Mutational analysis of a nanobody against a bacterial ribonuclease P protein

The target is the protein component of bacterial ribonuclease P, the enzyme that trims the 5′ leader from precursor tRNA. The site combines helical surface with neighbouring strand and loop residues, including a stretch near the C terminus.

Target sequence: MRRQLRLRRRTDFDAVFQRGKLLSNRMLVLRSLPNQLPHNRYGFTTSKRLGNAVVRNRVRRRLREGIRSLQARPGWDVVVSARIAAAQADFHQLKTAVANLFARAGILAKDPDASGGEKLP

Starting nanobody (VHH): QVQLQESGGGLVQAGGSLRLSCAASGTTGSIFSGGWYRQAPGKEREFVAAIFSDGDTYYADSVKGRFTISRDNAKNTVYLQMNSLKPEDTAVYYCAVIVFVRSRRRYLSYWGQGTQVTVSS

Modelled complex:
């Protein structure tokens, strides 16, 4: 993962947890906050209830890979938190769960080849 | 090349109803979700409702119990039934569709041009 894609500072994490918009589904919780940067930054959280370190690392890796299948608009700090059901999910289910939250958050990029579509602010 | 056509907006008195339609054409991939967003003058765009390919629906708290989202897969159309309308619902309503675009290997959004809804007191 590129270093510009990660939330690293505690104050940035705290801002997302305190001011970010919260969405959830059965597997995940997403918090998103505008960041005024030309890129997105991502954080991932997993609790000990998810399983041992191997399980938690696998879930984090799969979430990062699922985000690579998305093209998000720049300018967002995003924290994805895994719920218990995420440990039981296969990769397709996790990818679909991430896509669900990004779609609902309204942060997915438009198709760059779509001419005539209306730009939104 | 996906194109969206919104219809069903207009002027209505408070307490009235409107039904918005969003017809999608030109899709080459599976439609993952359809939804509605709205923007009032001087305000940020906000999520209203979404329906996903698995049938799950999501609503903003401000519209729960008054608005109902549905889809007709045969017509490739998403509907928003808006009941008990309030002046605060006055906005331009945008349809958005999320498609997994196989050539890009990405979930991408496509947006309509918007339809005005005005609720008079």
């Amino acid at each position: 993962m590129r270093r510009q894609l990660r939330l690293r500072r505690r104050t940035d994490f705290d801002a997302v947890f305190q001011r970010g918009k919260l969405l959830s589904n059965r597997m995940l919780v997403l918090r998103s906050l505008p960041n005024q940067l030309p890129h997105n930054r991502y954080g991932f959280t997993t609790s000990k209830r998810l399983g041992n370190a191997v399980v938690r690392n696998r879930v984090r890796r799969r979430l990062r890979e699922g985000i690579r299948s998305l093209q998000a608009r720049p300018g967002w700090d995003v924290v994805v938190s895994a719920r218990i059901a995420a440990a039981q999910a296969d990769f397709h289910q996790l990818k679909t769960a991430v896509a669900n939250l990004f779609a609902r958050a309204g942060i997915l990029a438009k198709d760059p080849d779509a001419s005539g579509g209306e730009k939104l602010p | 090349q996906v194109q969206l056509q919104e219809s069903g907006g207009g002027l209505v008195q408070a307490g009235g109803s409107l039904r918005l339609s969003c017809a999608a054409s030109g899709t080459t991939g599976s439609i993952f979700s359809g939804g509605w967003y709205r923007q009032a003058p001087g305000k940020e765009r906000e999520f209203v409702a979404a329906i996903f390919s698995d049938g799950d629906t999501y609503y903003a708290d401000s519209v729960k119990g008054r608005f109902t989202i549905s889809r007709d897969n045969a017509k490739n159309t998403v509907y928003l039934q808006m009941n008990s309308l309030k002046p605060e619902d006055t906005a331009v309503y945008y349809c958005a569709v999320i498609v997994f675009v196989r050539s890009r290997r990405r979930y991408l959004s496509y947006w309509g041009q918007g339809t005005q809804v005005t609720v008079s007191s």

Residues are numbered sequentially along each chain, not by an antibody scheme. All structures and outcomes are computed predictions, and none has been tested experimentally.

In the starting model, binder CDR3 runs along target residues 68–71 and 108–114, while binder F32 (CDR1), F52 and Y58 (CDR2) rest on the helix bearing target T96 to R104. Each variant is made from, and compared with, the parent sequence, meaning the best design so far.

(1) With Y107I/L108Y in CDR3, the binder's predicted hold on the target is about unchanged. Binder I107 keeps the backbone hydrogen bond to target S69 and adds one to Q71, while binder Y108 extends its packing to target A109, K110 and P112. Binder F32 loses target A99 and N100, which may offset these gains. Neither mutation is kept.

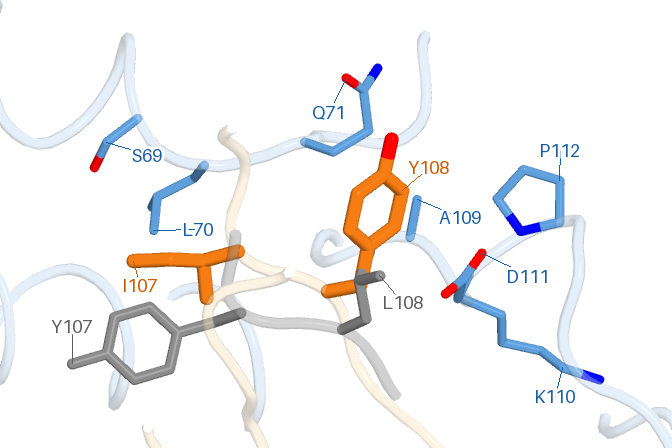
Y107I/L108Y near target S69–Q71 and A109–P112, with old side chains gray, new ones orange and target residues blue. In every panel, a dashed line is a polar contact in that particular model; some don't hold up in repeat predictions, and the text doesn't count them.

(2) Y107I/S109I is predicted to make the nanobody bind better. Binder I107 again adds a backbone bond to target Q71. Binder I109 gives up some of serine's hydrogen bonds but stays paired with the target A109 backbone and lies against L108 and K110. Nonpolar contact may suit this spot, although neither mutation is tested alone. This variant becomes the parent sequence.

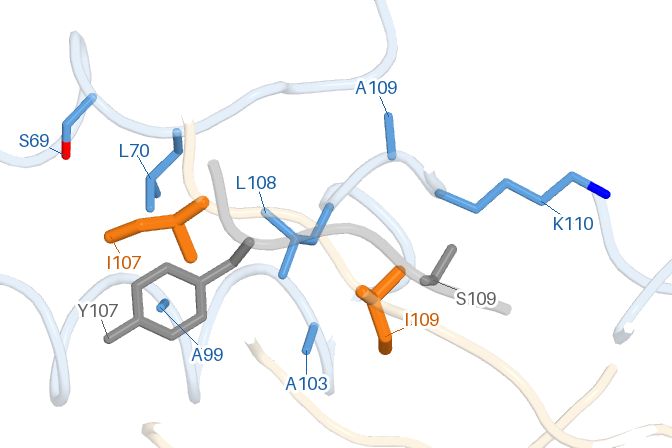
Y107I/S109I with target S69, L70, A99, A103 and L108–K110.

(3) For Y58L/I98R, the prediction is greatly reduced binding. The variant cannot be placed reliably, so only the parent's contacts offer clues. There, binder Y58 touches target N25, R26 and R104, and I98 in CDR3 sits against target A99, A103 and L108, a nonpolar patch probably ill suited to arginine. The parent sequence stands.

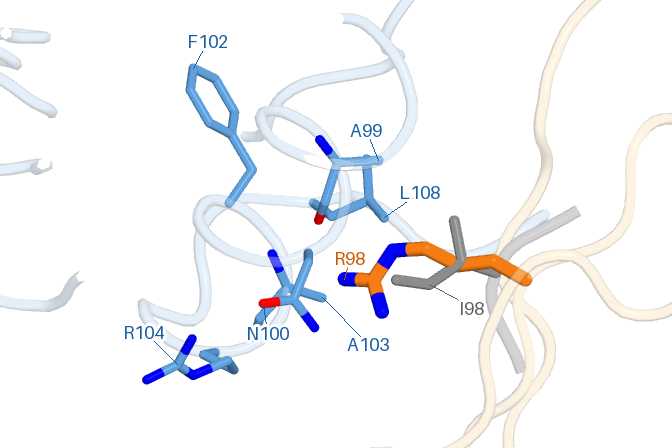
I98R laid onto the parent's pose, near target A99, A103 and L108.

(4) When Y58F/R106D is present, the binder's hold is expected to loosen sharply, and the pair is dropped. No dependable pose emerges. Phenylalanine lacks the hydroxyl through which binder Y58 probably bonds to the target R26 backbone. Aspartate reverses the charge of CDR3 residue R106, which lay against target S69. Either change could be responsible.

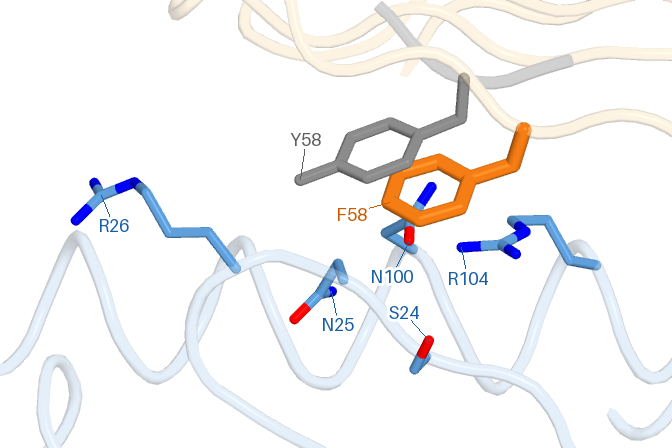
Y58F with target S24–R26, N100 and R104.

(5) D56E/L108I makes the nanobody bind far worse in the model, which finds no settled arrangement. In the parent, CDR2 residue D56 forms a salt bridge with target R26, and binder L108 meets target Q71, K110 and D111. Both mutations preserve chemical class, so side-chain length or branching may matter. Neither is retained.

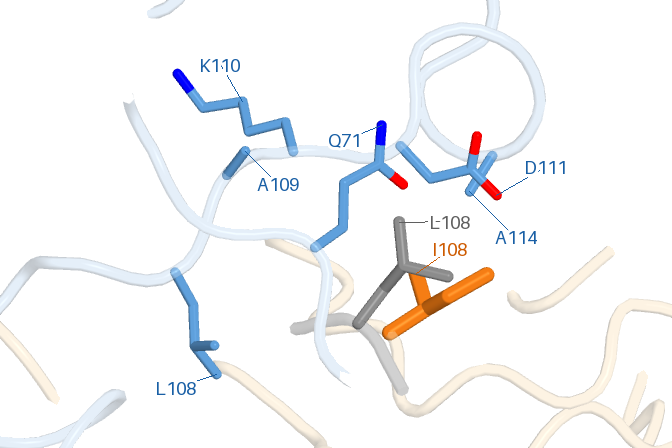
Binder L108I with target Q71, L108–D111 and A114.

(6) The predicted result for F32W/R106Q is much weaker binding, leaving the parent sequence in place. Binder F32 had rested on target H92 and T96, and binder R106 on target S69. Tryptophan may be too bulky against the helix, or the arginine may be missed, but the pose is too uncertain to say.

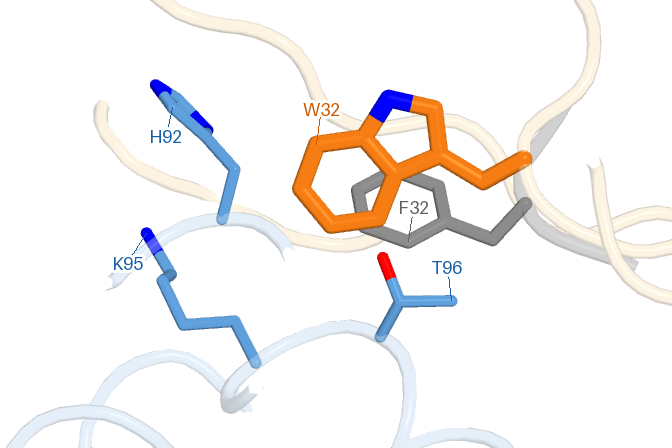
F32W with target H92, K95 and T96.

(7) With F100E/L108Y, the modelled hold tightens greatly. In CDR3, F100 had no stable target contact, whereas E100 forms a salt bridge with target K95. Binder Y108 keeps leucine's contacts with target Q71, K110 and D111 and also reaches P112. L108Y brought no net gain in variant 1, which hints that the charge pair matters, but the backgrounds differ. Both mutations enter the parent sequence.

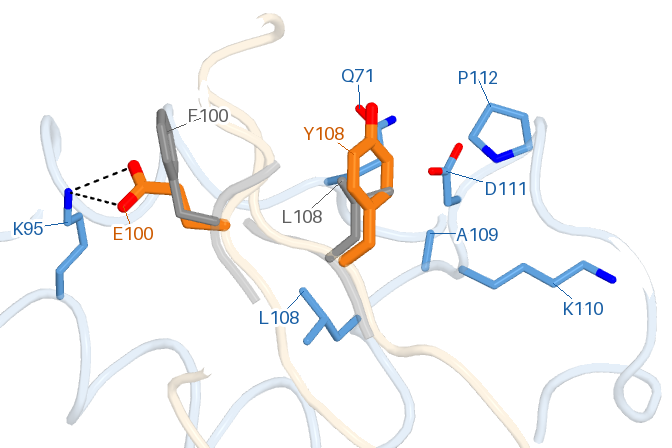
F100E/L108Y with target Q71, K95 and L108–P112.

(8) F52Q/I107W leaves predicted binding about the same and is not adopted. Binder Q52 stays on target T96 and N100 and adds a hydrogen bond to the T96 backbone. Binder W107 preserves the backbone bonds and spreads onto target H92, T96 and A99, while binder F32 loses T96 and A99. Contact appears to be redistributed with little net benefit.

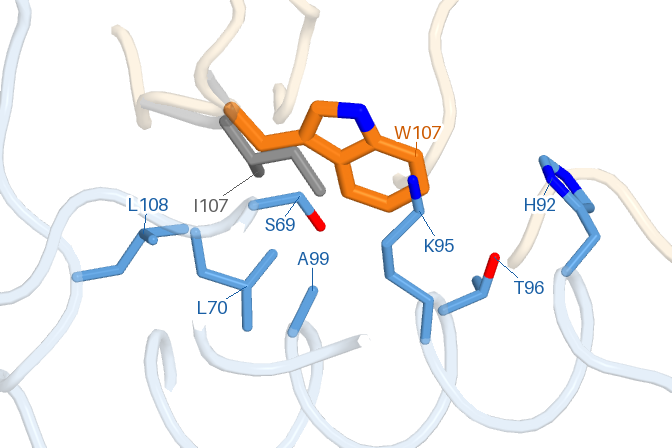
I107W with target L70, H92, K95, T96 and A99.

(9) For I107S/Y108W, the prediction is a large loss of binding. Binder W108 touches the same residues as tyrosine did. Binder S107 retains the backbone bonds to target S69 and Q71 but loses the packing against L70, K95 and L108. That loss is the likelier cause, suggesting that backbone pairing alone is insufficient here. The variant is discarded.

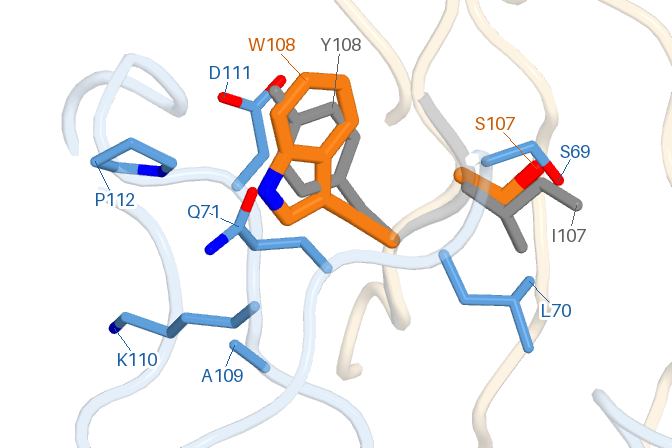
I107S/Y108W with target S69–Q71 and A109–P112.

(10) Once E100Q/Y108K is introduced, the expected hold is far looser, and no trustworthy pose is found. Glutamine removes the binder charge that paired with target K95. Lysine replaces the ring lying across target Q71 and K110–P112, and could be repelled by K110. The parent sequence is unchanged.

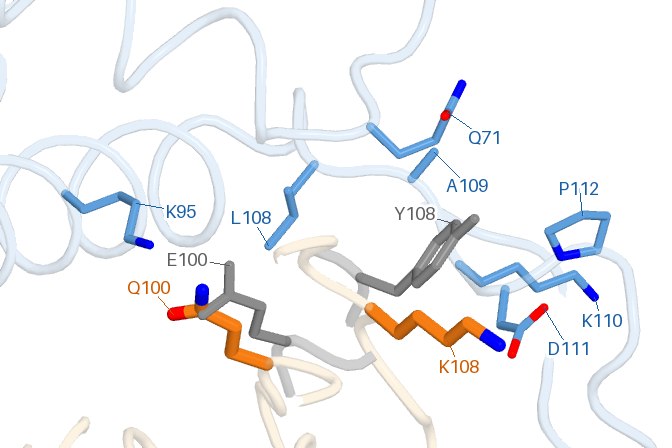
E100Q/Y108K laid onto the parent's pose, near target Q71, K95 and K110–P112.

(11) S53K/Y58H, in CDR2, is predicted to make the nanobody bind worse. Binder position 53 makes no lasting target contact as either serine or lysine. Binder H58 keeps target N25 and R104 but loses N100, so the smaller ring may cover this surface less well. Neither mutation is carried forward.

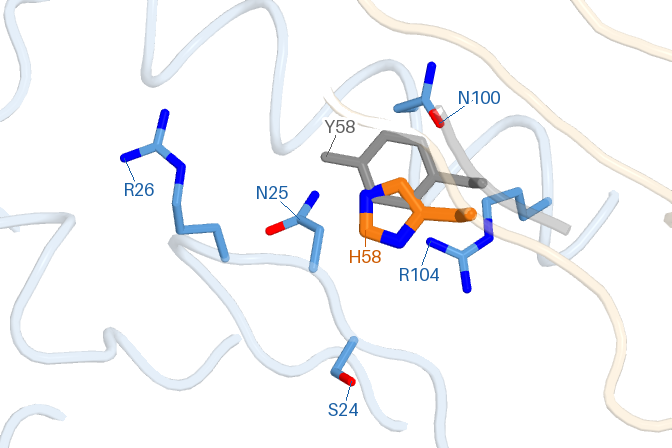
Y58H with target S24–R26, N100 and R104.

(12) The computed result for I98V/I107Y is much weaker binding, and the pair is rejected. The shorter binder V98 reaches target L108 but no longer A99 or A103. Binder Y107, the starting residue, touches target A99 but lacks the backbone bond to Q71. Binder F32 and F52 also shed helix contacts, so several losses plausibly add up.

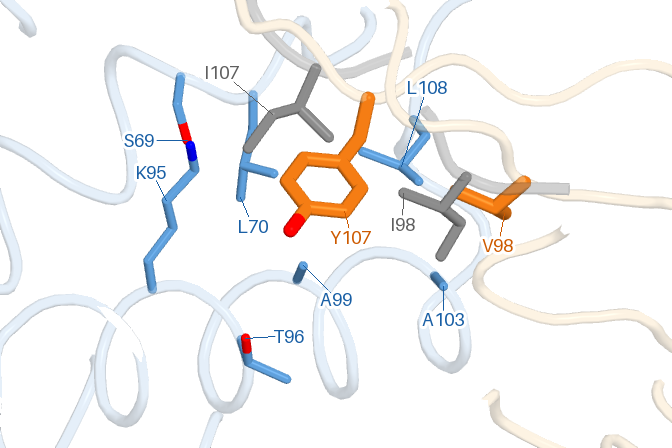
I98V/I107Y with target S69, L70, K95, A99, A103 and L108.

(13) With Y108D/Y110D in CDR3, the predicted hold loosens greatly. Both aspartates form salt bridges with target K110, but binder D108 sits near the like-charged target D111, and the ring contacts with target Q71, P112 and A114 disappear. The pose shifts, and binder I109 loses its backbone bond to target A109. The new charge pairs apparently cannot compensate, and the parent sequence stays.

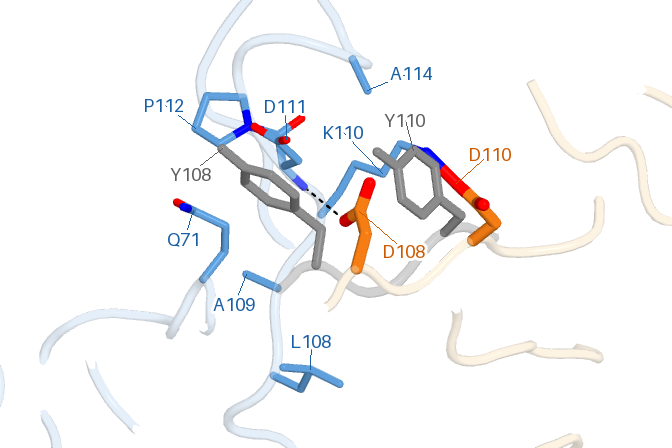
Y108D/Y110D with target Q71, K110–P112 and A114.

(14) F52G/I107R is expected to make binding far worse, and the complex cannot be modelled with confidence. Glycine removes the binder side chain that met target T96 and N100. Arginine would bring a positive charge up to target L70, L108 and K95, probably an unfavorable setting. Neither change is kept.

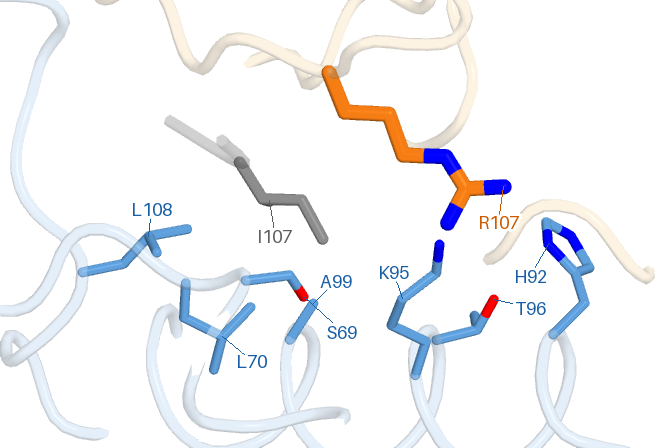
I107R laid onto the parent's pose, near target L70, K95 and L108.

(15) For I107S/Y108L, the model predicts greatly reduced binding and gives no reliable pose. Binder S107 presumably forfeits the packing around target L70, as in variant 9, and leucine at binder position 108 did not reach target P112 in earlier designs. The parent sequence is retained.

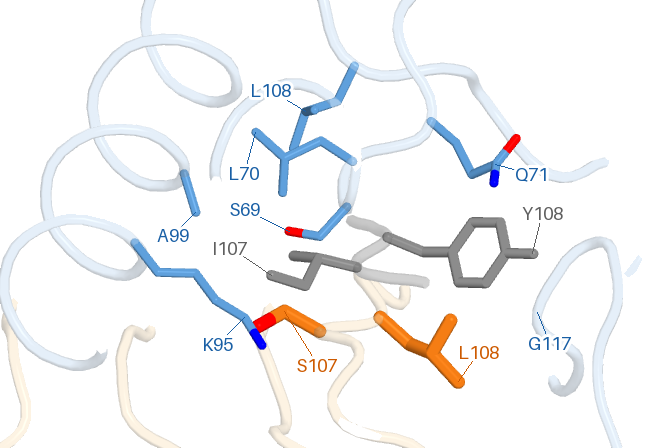
I107S/Y108L with target S69–Q71, K95 and L108.

(16) When F52H/I109E is present, the computed hold is far weaker. Binder H52 gains a hydrogen bond to target N100 and contact with N25 but leaves T96, while binder Y58 loses target N100. Binder E109 keeps the backbone bond to target A109 but sets a charged side chain against the nonpolar target L108, which may be costly. The variant is set aside.

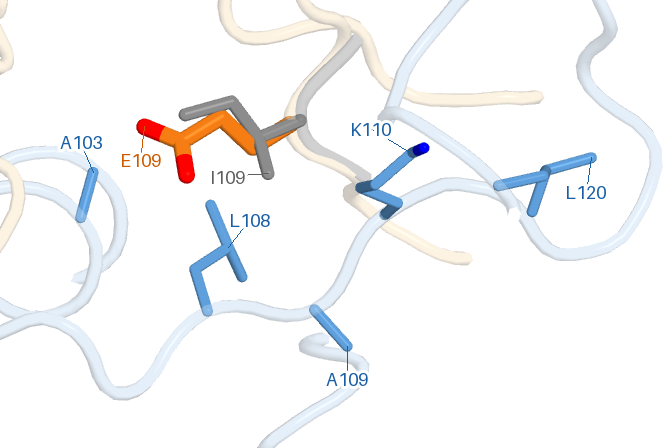
I109E with target A103, L108–K110 and L120.

(17) F52D/V101R makes the nanobody bind better in the model. In CDR3, V101 had no persistent contact, whereas R101 forms salt bridges with target D111 and D113, and binder R104 gives up its bridge to D111. Binder D52 keeps only target T96. The arginine's pairing with the acidic loop is the more evident explanation, though it is not isolated. Both mutations join the parent sequence.

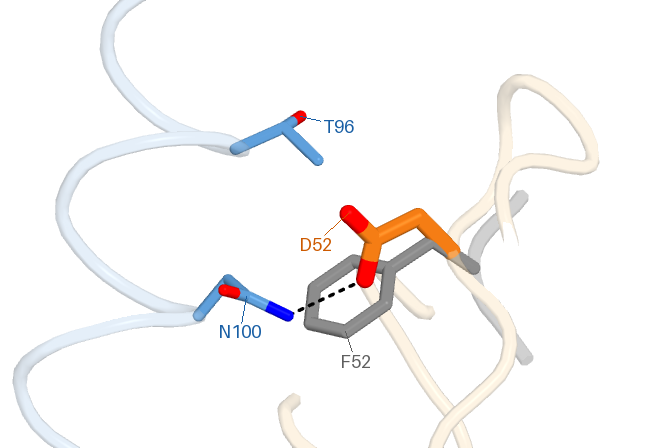
F52D with target T96 and N100.

(18) For D54E/R104H, the prediction is essentially no change in binding. Binder position 54, in CDR2, only grazes target R26 and Q93 with either acid. Binder H104 loses the salt bridge to target D113, while binder R106 gains hydrogen bonds to the target R68 backbone and Q71, possibly in compensation. The parent sequence stands.

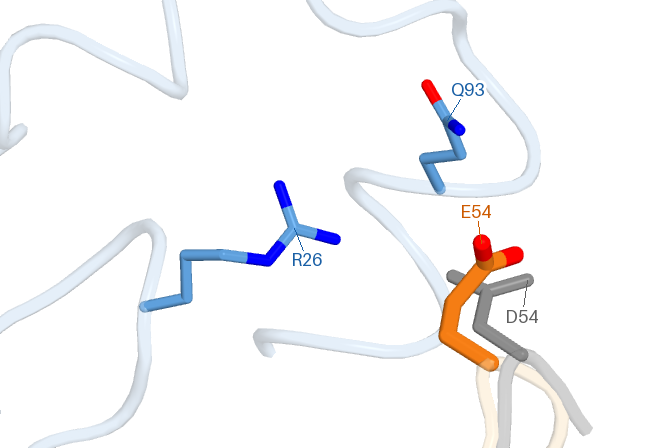
D54E with target R26 and Q93.

The best design overall is variant 17, which carries F52D/F100E/V101R/Y107I/L108Y/S109I. It is predicted to bind far better than the starting nanobody, and its interface is modelled with confidence.

Final sequence: QVQLQESGGGLVQAGGSLRLSCAASGTTGSIFSGGWYRQAPGKEREFVAAIDSDGDTYYADSVKGRFTISRDNAKNTVYLQMNSLKPEDTAVYYCAVIVERRSRRRIYIYWGQGTQVTVSS

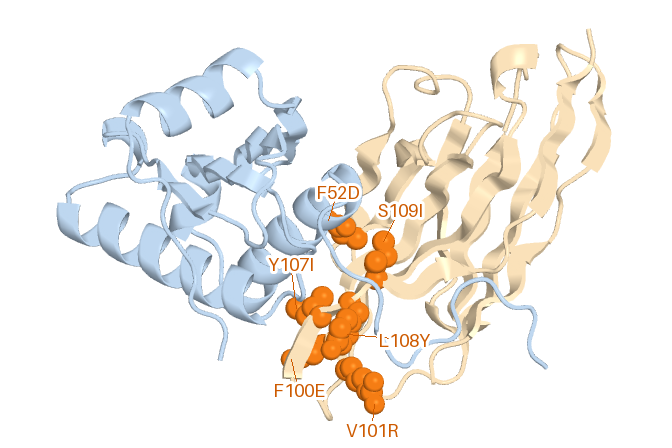
The final complex, with the target pale blue, the binder pale orange and side chains that differ from the start as orange spheres.

The predictions favor a binder whose CDR3 pairs with the target backbone and reinforces that pairing with side-chain packing. Isoleucine suits binder position 107, bonded to target S69 and Q71 and resting on L70, although tryptophan is tolerated alongside F52Q. Isoleucine also suits binder position 109, beside target L108 and A109, and binder position 98, on target A99, A103 and L108. Tyrosines at binder positions 108 and 110 cover the target loop from K110 to A114, while binder F32 and Y58 supply aromatic contact with the helix.

Around this core, the predictions favor complementary charges: binder R101 near target D111 and D113, and binder D56 near target R26. Binder E100 arrives with a large predicted gain, although its bridge to target K95 is not among the final design's steady contacts. Binder position 52 does not appear to need a ring.

Changes to avoid include charges at binder positions 98 and 107–110, smaller side chains at 58, 98 or 107, and an acid close to target D111. Because every variant carries a pair of mutations, these preferences for single positions remain inferences.